Reshaping a minibinder against a MarR family regulator

The binder covers a largely helical surface on a MarR family DNA-binding transcriptional regulator from Marinilactibacillus. Aromatic and aliphatic side chains line one part of this surface, while the adjoining part is more polar and carries arginines.

The target sequence: MDPRGTIGFELRELSILLIRYIEKEKAINNLEDIQSLQAWTLGYLYKNQHKTIFQKDIEREFSIRKSTTSNLVKRMKKNGFIEEKKGTQSDKRLKQLVLTEKAIAQIQAFKPYVHRLEEKITENINPQEIEQFKETLAKIKANLSC

The starting binder, 70 residues long: SEERREARRYVEREAREFRRRGEPDQADVLIEIFEDMVASGSPLLNLESMQFIAPALVLRFYLGFLGLYQ

The binder's second helix lays acidic side chains against target R65 and R75, and its third helix runs across the hydrophobic region around target I22, W40 and F110. All structures and binding outcomes here are computer predictions, with nothing measured. Each design edits the incumbent, the best binder so far.

The first design changes Y to M at position 62, and predicted affinity is essentially unchanged. Methionine keeps the tyrosine's contact with target I22 and also reaches target E23, so the ring seems dispensable here. The starting binder remains the incumbent.

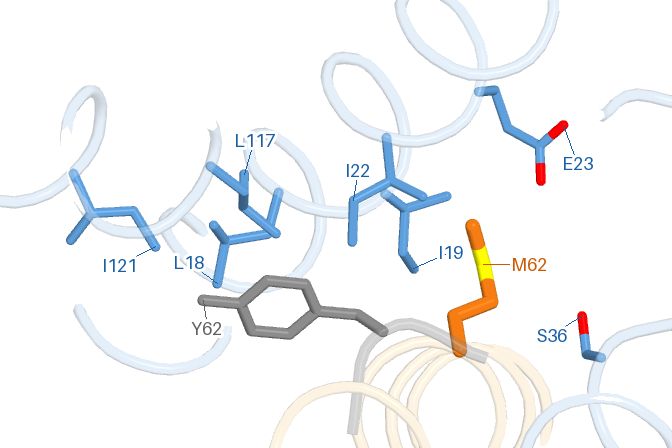
Y to M at position 62 near target I22 and E23, with the old side chain gray, the new one orange and target residues blue. Only one of the repeated predictions is pictured each time, with dashes for its possible hydrogen bonds; some don't hold up in repeat predictions, and the text doesn't count them.

With D to Q at position 25 and F to D at position 52, computed binding goes down sharply. In the incumbent, D25 lies against target L37 and L72, hydrogen bonds to target Q38 and pairs with target R75, while binder F52 touches target R12. The variant cannot be placed reliably. Losing the salt bridge is a plausible cause, but either edit could be responsible.

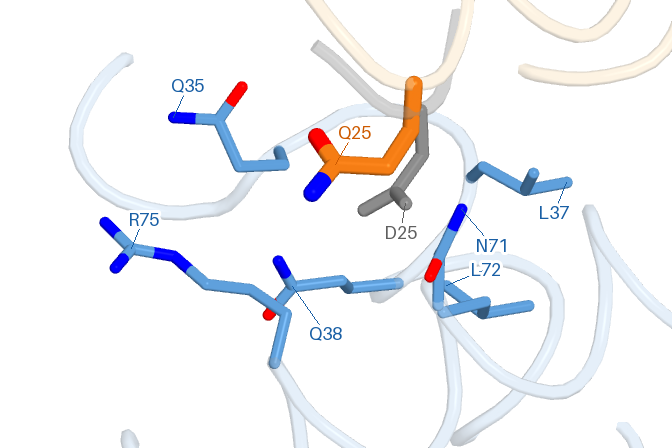
D to Q at position 25, with target L37, Q38, L72 and R75.

Next come Q to S at position 26 and E to Y at position 35, which leave predicted affinity about level. Serine hydrogen bonds to target S36, which glutamine only grazed, while tyrosine gives up the salt bridge to target R65 and finds no lasting partner. The effects may be small or may cancel, and neither edit is kept.

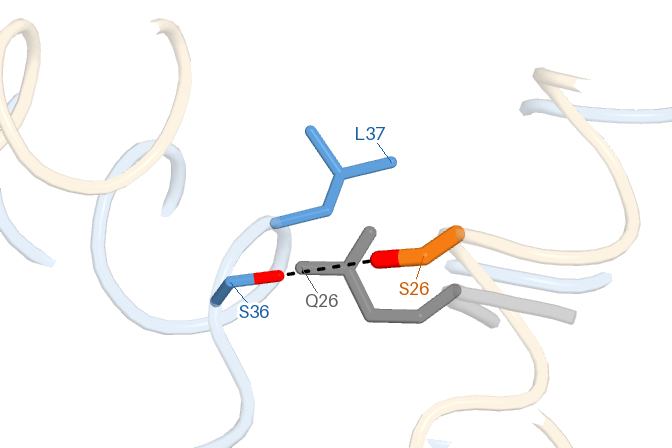
Q to S at position 26, beside target S36 and L37.

Changing V to G at position 29 greatly decreases predicted affinity. Valine only brushes target L37, I64 and T68, so its contacts hardly explain why the variant has no dependable binding mode. I suspect that flexible glycine destabilizes the second helix between binder D25 and E32.

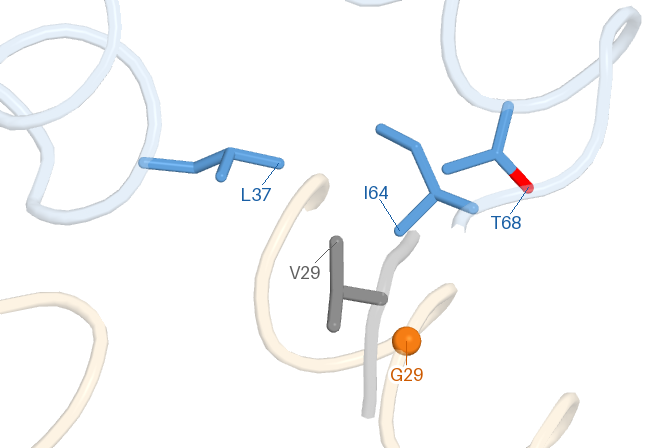
V to G at position 29, facing target L37, I64 and T68.

D to T at position 25, together with Y to K at position 62, sends computed binding far down. The variant's placement is too uncertain to read contacts from. Threonine cannot supply the charge that paired with target R75, and lysine puts a charge where tyrosine met the hydrophobic target I22. Either could hurt.

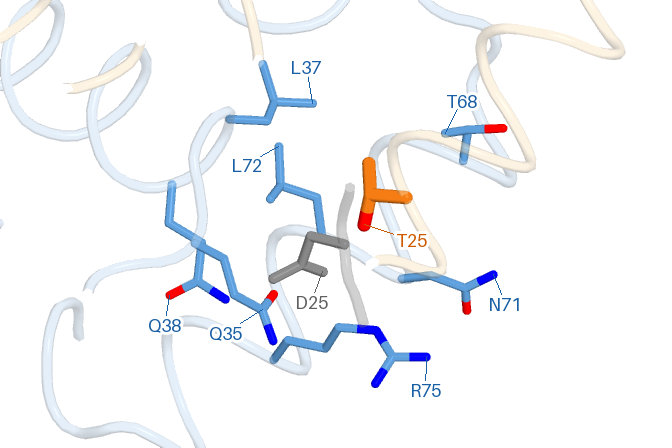
D to T at position 25, among target L37, Q38, L72 and R75.

The next design combines G to R at position 67 with L to Y at position 68. Predicted affinity increases, and this becomes the incumbent. The leucine touched target G43, Y46 and I107; tyrosine stays over G43 but lies against target W40, Y44 and K47. Binder Y69 gains a hydrogen bond to the backbone of target A39, binder V29 settles against target I64, and binder F52 leaves target R12. Since the new arginine has no steady partner, the tyrosine's aromatic surroundings are the likelier explanation, though the edits are not tested separately.

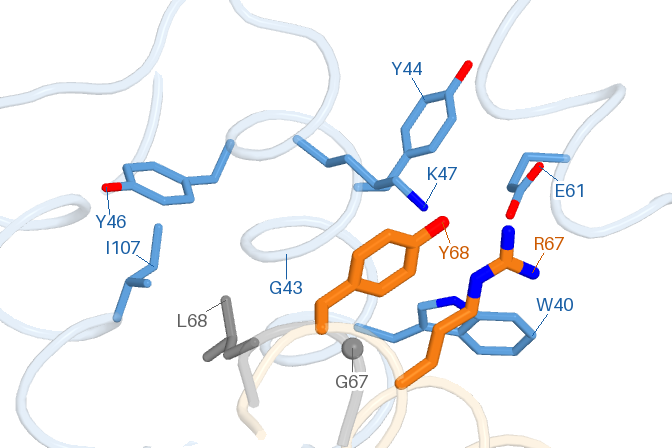
L to Y at position 68 and G to R at position 67, with target W40, G43, Y44 and K47.

E to F at position 32 brings a large decrease in predicted affinity. The glutamate rested on target I64 and R65, hydrogen bonding to the backbone of R65 and to target T68. Phenylalanine can make neither bond, which probably explains why no convincing complex emerges.

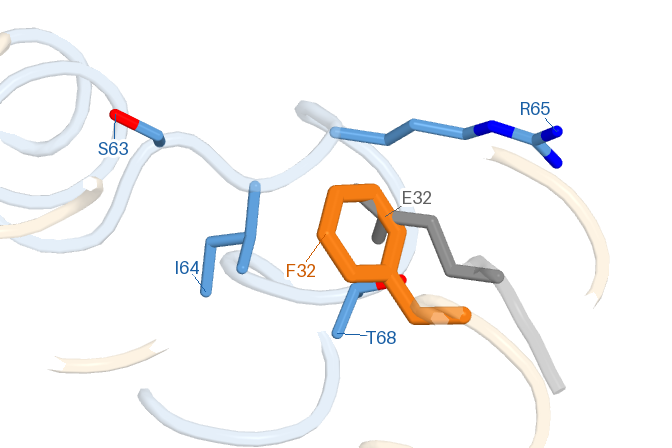
E to F at position 32, overlaid on the earlier design's pose beside target I64, R65 and T68.

Computed binding hardly moves with Y to W at position 62. Where tyrosine touched target I22 and L117, tryptophan keeps I22, spreads onto target K26, I34 and S36, and hydrogen bonds to target E23. The wider reach brings no clear benefit, so tyrosine stays.

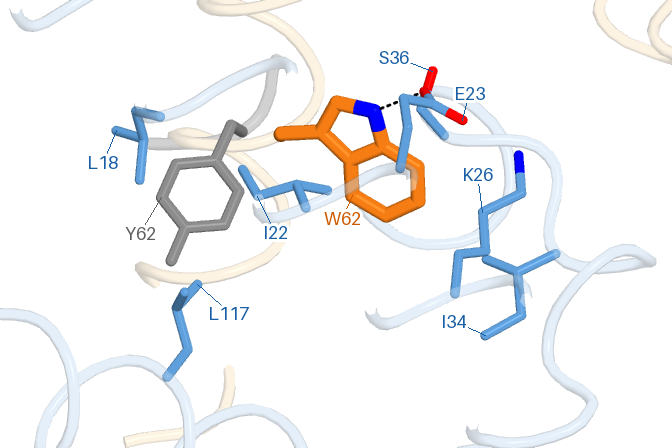
Y to W at position 62, with target I22, E23, K26, I34 and S36.

With F to A at position 61, computed binding goes up, and the edit is carried forward. Phenylalanine lay against target L37 and W40. Alanine touches target S36 instead, and binder Q26 now reaches L37. Perhaps the ring crowded this spot, and a small, helix-favoring residue lets the surfaces fit more comfortably.

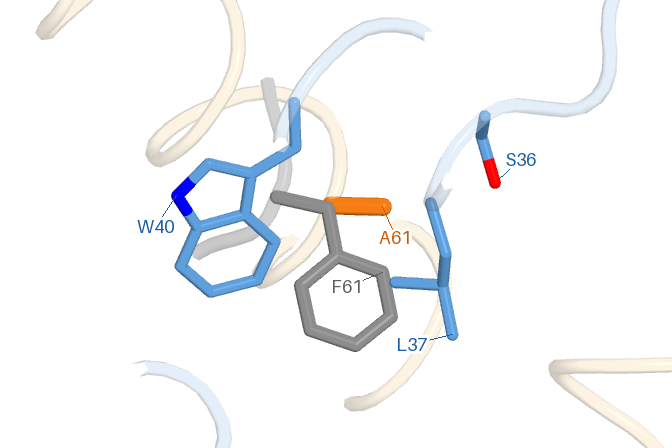
F to A at position 61, next to target S36, L37 and W40.

E to K at position 35 makes little difference to predicted affinity and is not kept. The salt bridge to target R65 disappears, lysine finds no stable contact, and binder Y62 slips off target L18. As with the earlier tyrosine at position 35, this bridge looks expendable.

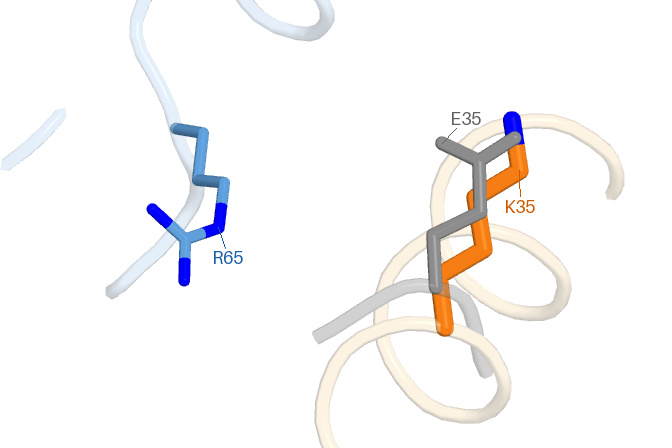
E to K at position 35, with target R65.

Pairing L to F at position 59 with R to E at position 60 decreases predicted affinity. Position 59 shifts its contact from target I19 to L18. Glutamate still lies on target W40 but cannot donate the arginine's hydrogen bond to the backbone of target F62. Added bulk, reversed charge or both may be at fault.

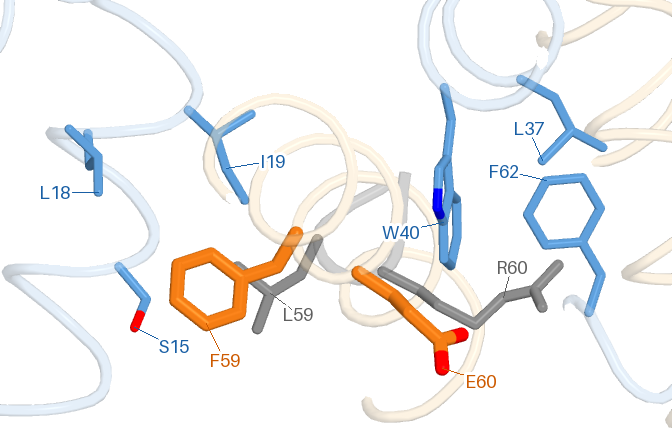
L to F at position 59 and R to E at position 60, with target L18, I19, W40 and F62.

When A to E at position 61 accompanies Y to N at position 69, computed binding goes down steeply. The tyrosine touched target G43, I107, F110 and V114 and hydrogen bonded to the target backbone; asparagine retains only F110. Glutamate meanwhile brings bulk and charge against target L37 and W40. Both look like poor matches for nonpolar neighbors, and new contacts from binder Y62 to target E23 and K26 do not compensate.

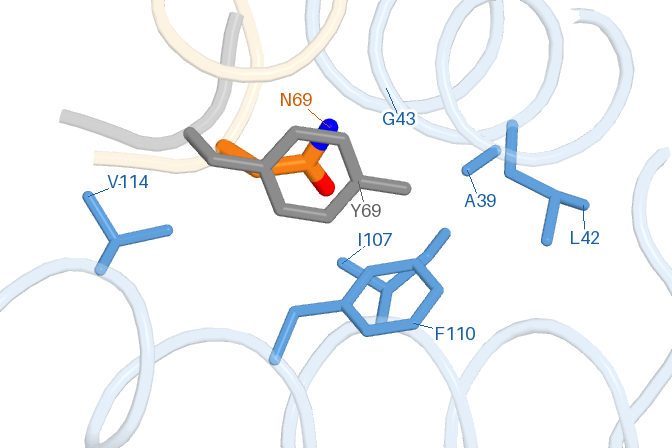
Y to N at position 69, with target G43, I107, F110 and V114.

D to R at position 36 and Y to L at position 69 together increase predicted affinity, giving a new incumbent. Arginine trades the aspartate's salt bridge with target R65 for a hydrogen bond to the backbone of target S63, and binder E32 now pairs with R65. Leucine loses the tyrosine's backbone hydrogen bonds but keeps target I107, F110 and V114 and adds target Y46, suggesting that hydrophobic packing suffices there. Binder R60 loses its bond to target F62, so that bond seems inessential. The credit cannot be divided between the edits.

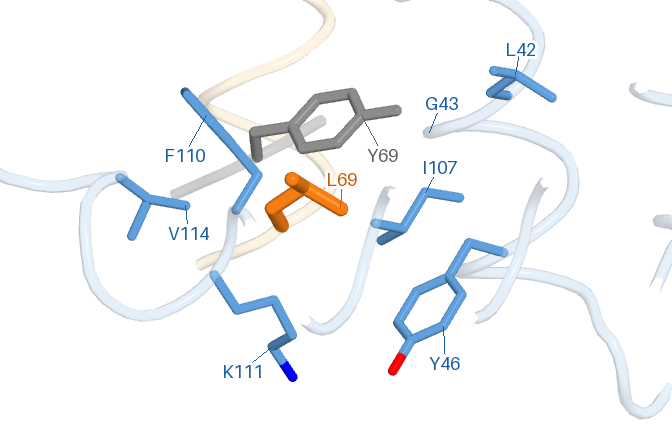
Y to L at position 69, among target Y46, I107, F110 and V114.

After F to A at position 65, computed binding holds steady and the incumbent stands. Alanine keeps target A39 but loses target F110, as does binder L66, while binder L69 exchanges target I107 for G43. The ring apparently contributes little overall.

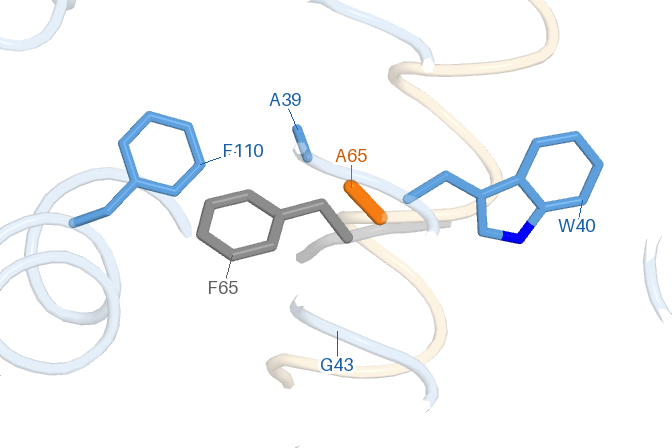
F to A at position 65, near target A39 and F110.

Combining F to A at position 65 with L to A at position 66 also leaves predicted affinity much the same, and neither edit is adopted. Both positions lose target F110, and position 66 swaps target L117 for V114. This turn of the helix seems to tolerate small side chains.

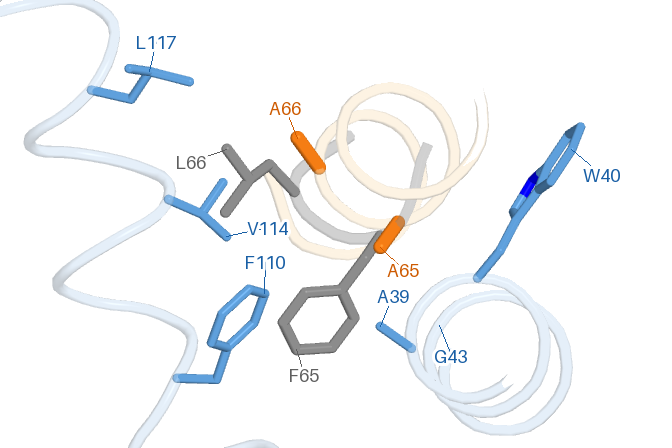
F to A at position 65 and L to A at position 66, with target A39, F110, V114 and L117.

R to A at position 60 with Y to M at position 62 takes computed binding a long way down. Alanine still touches target W40, but binder A61 no longer does. Methionine contacts target I19 and I22, giving up the tyrosine's contact with target S36 and hydrogen bond to target K26. Because methionine alone was neutral earlier, I suspect the loss of arginine, although that comparison used a different incumbent.

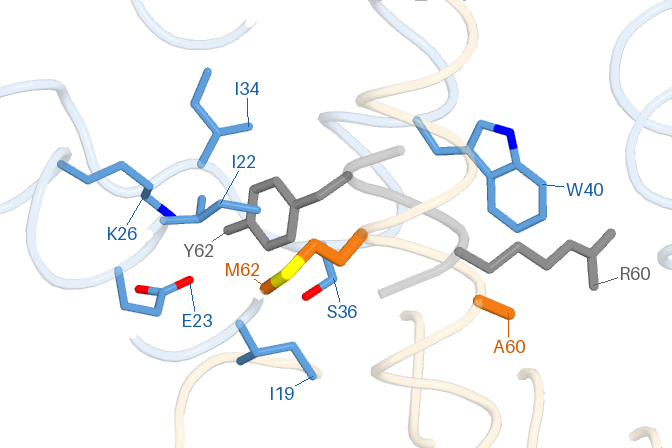
R to A at position 60 and Y to M at position 62, with target I19, I22, K26 and W40.

The best design overall therefore carries D to R at position 36, F to A at position 61, G to R at position 67, L to Y at position 68 and Y to L at position 69. Its predicted affinity is far above that of the starting binder, and its interface is modelled with confidence.

Its sequence: SEERREARRYVEREAREFRRRGEPDQADVLIEIFERMVASGSPLLNLESMQFIAPALVLRAYLGFLRYLQ

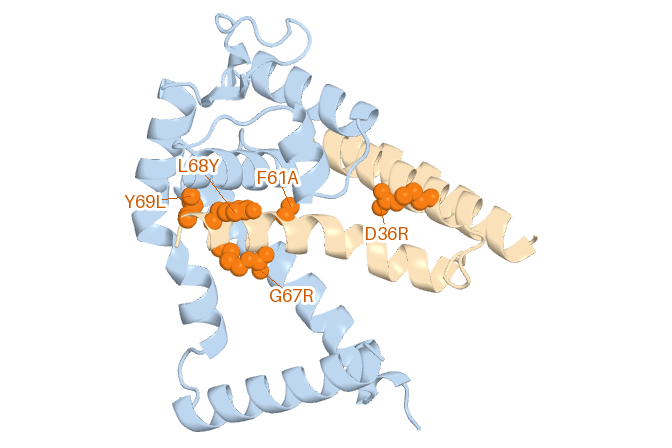
The whole final complex, with the target pale blue, the binder pale orange and side chains that differ from the start as orange spheres.

On the polar side, the predictions favor acidic residues at binder positions 25 and 32, the first engaging target Q38 and R75, the second target R65 and T68. The evidence is cleaner for 32, which was edited alone. Valine is worth keeping at 29, whereas 35 and 36 need not be acidic.

Along the binder's third helix, they favor a small residue at 61 and, judging from paired edits, leucine at 59, arginine at 60 over target W40, tyrosine at 68 beside target W40 and Y44, and a hydrophobic residue at 69 against target I107, F110 and V114. Binder position 62 accepts methionine or tryptophan as single edits, and 65 and 66 accept alanine. The predictions argue against glycine at 29 and phenylalanine at 32 and, less directly, against removing the charge at 25, placing acids at 60 or 61, or leaving a small polar side chain at 69.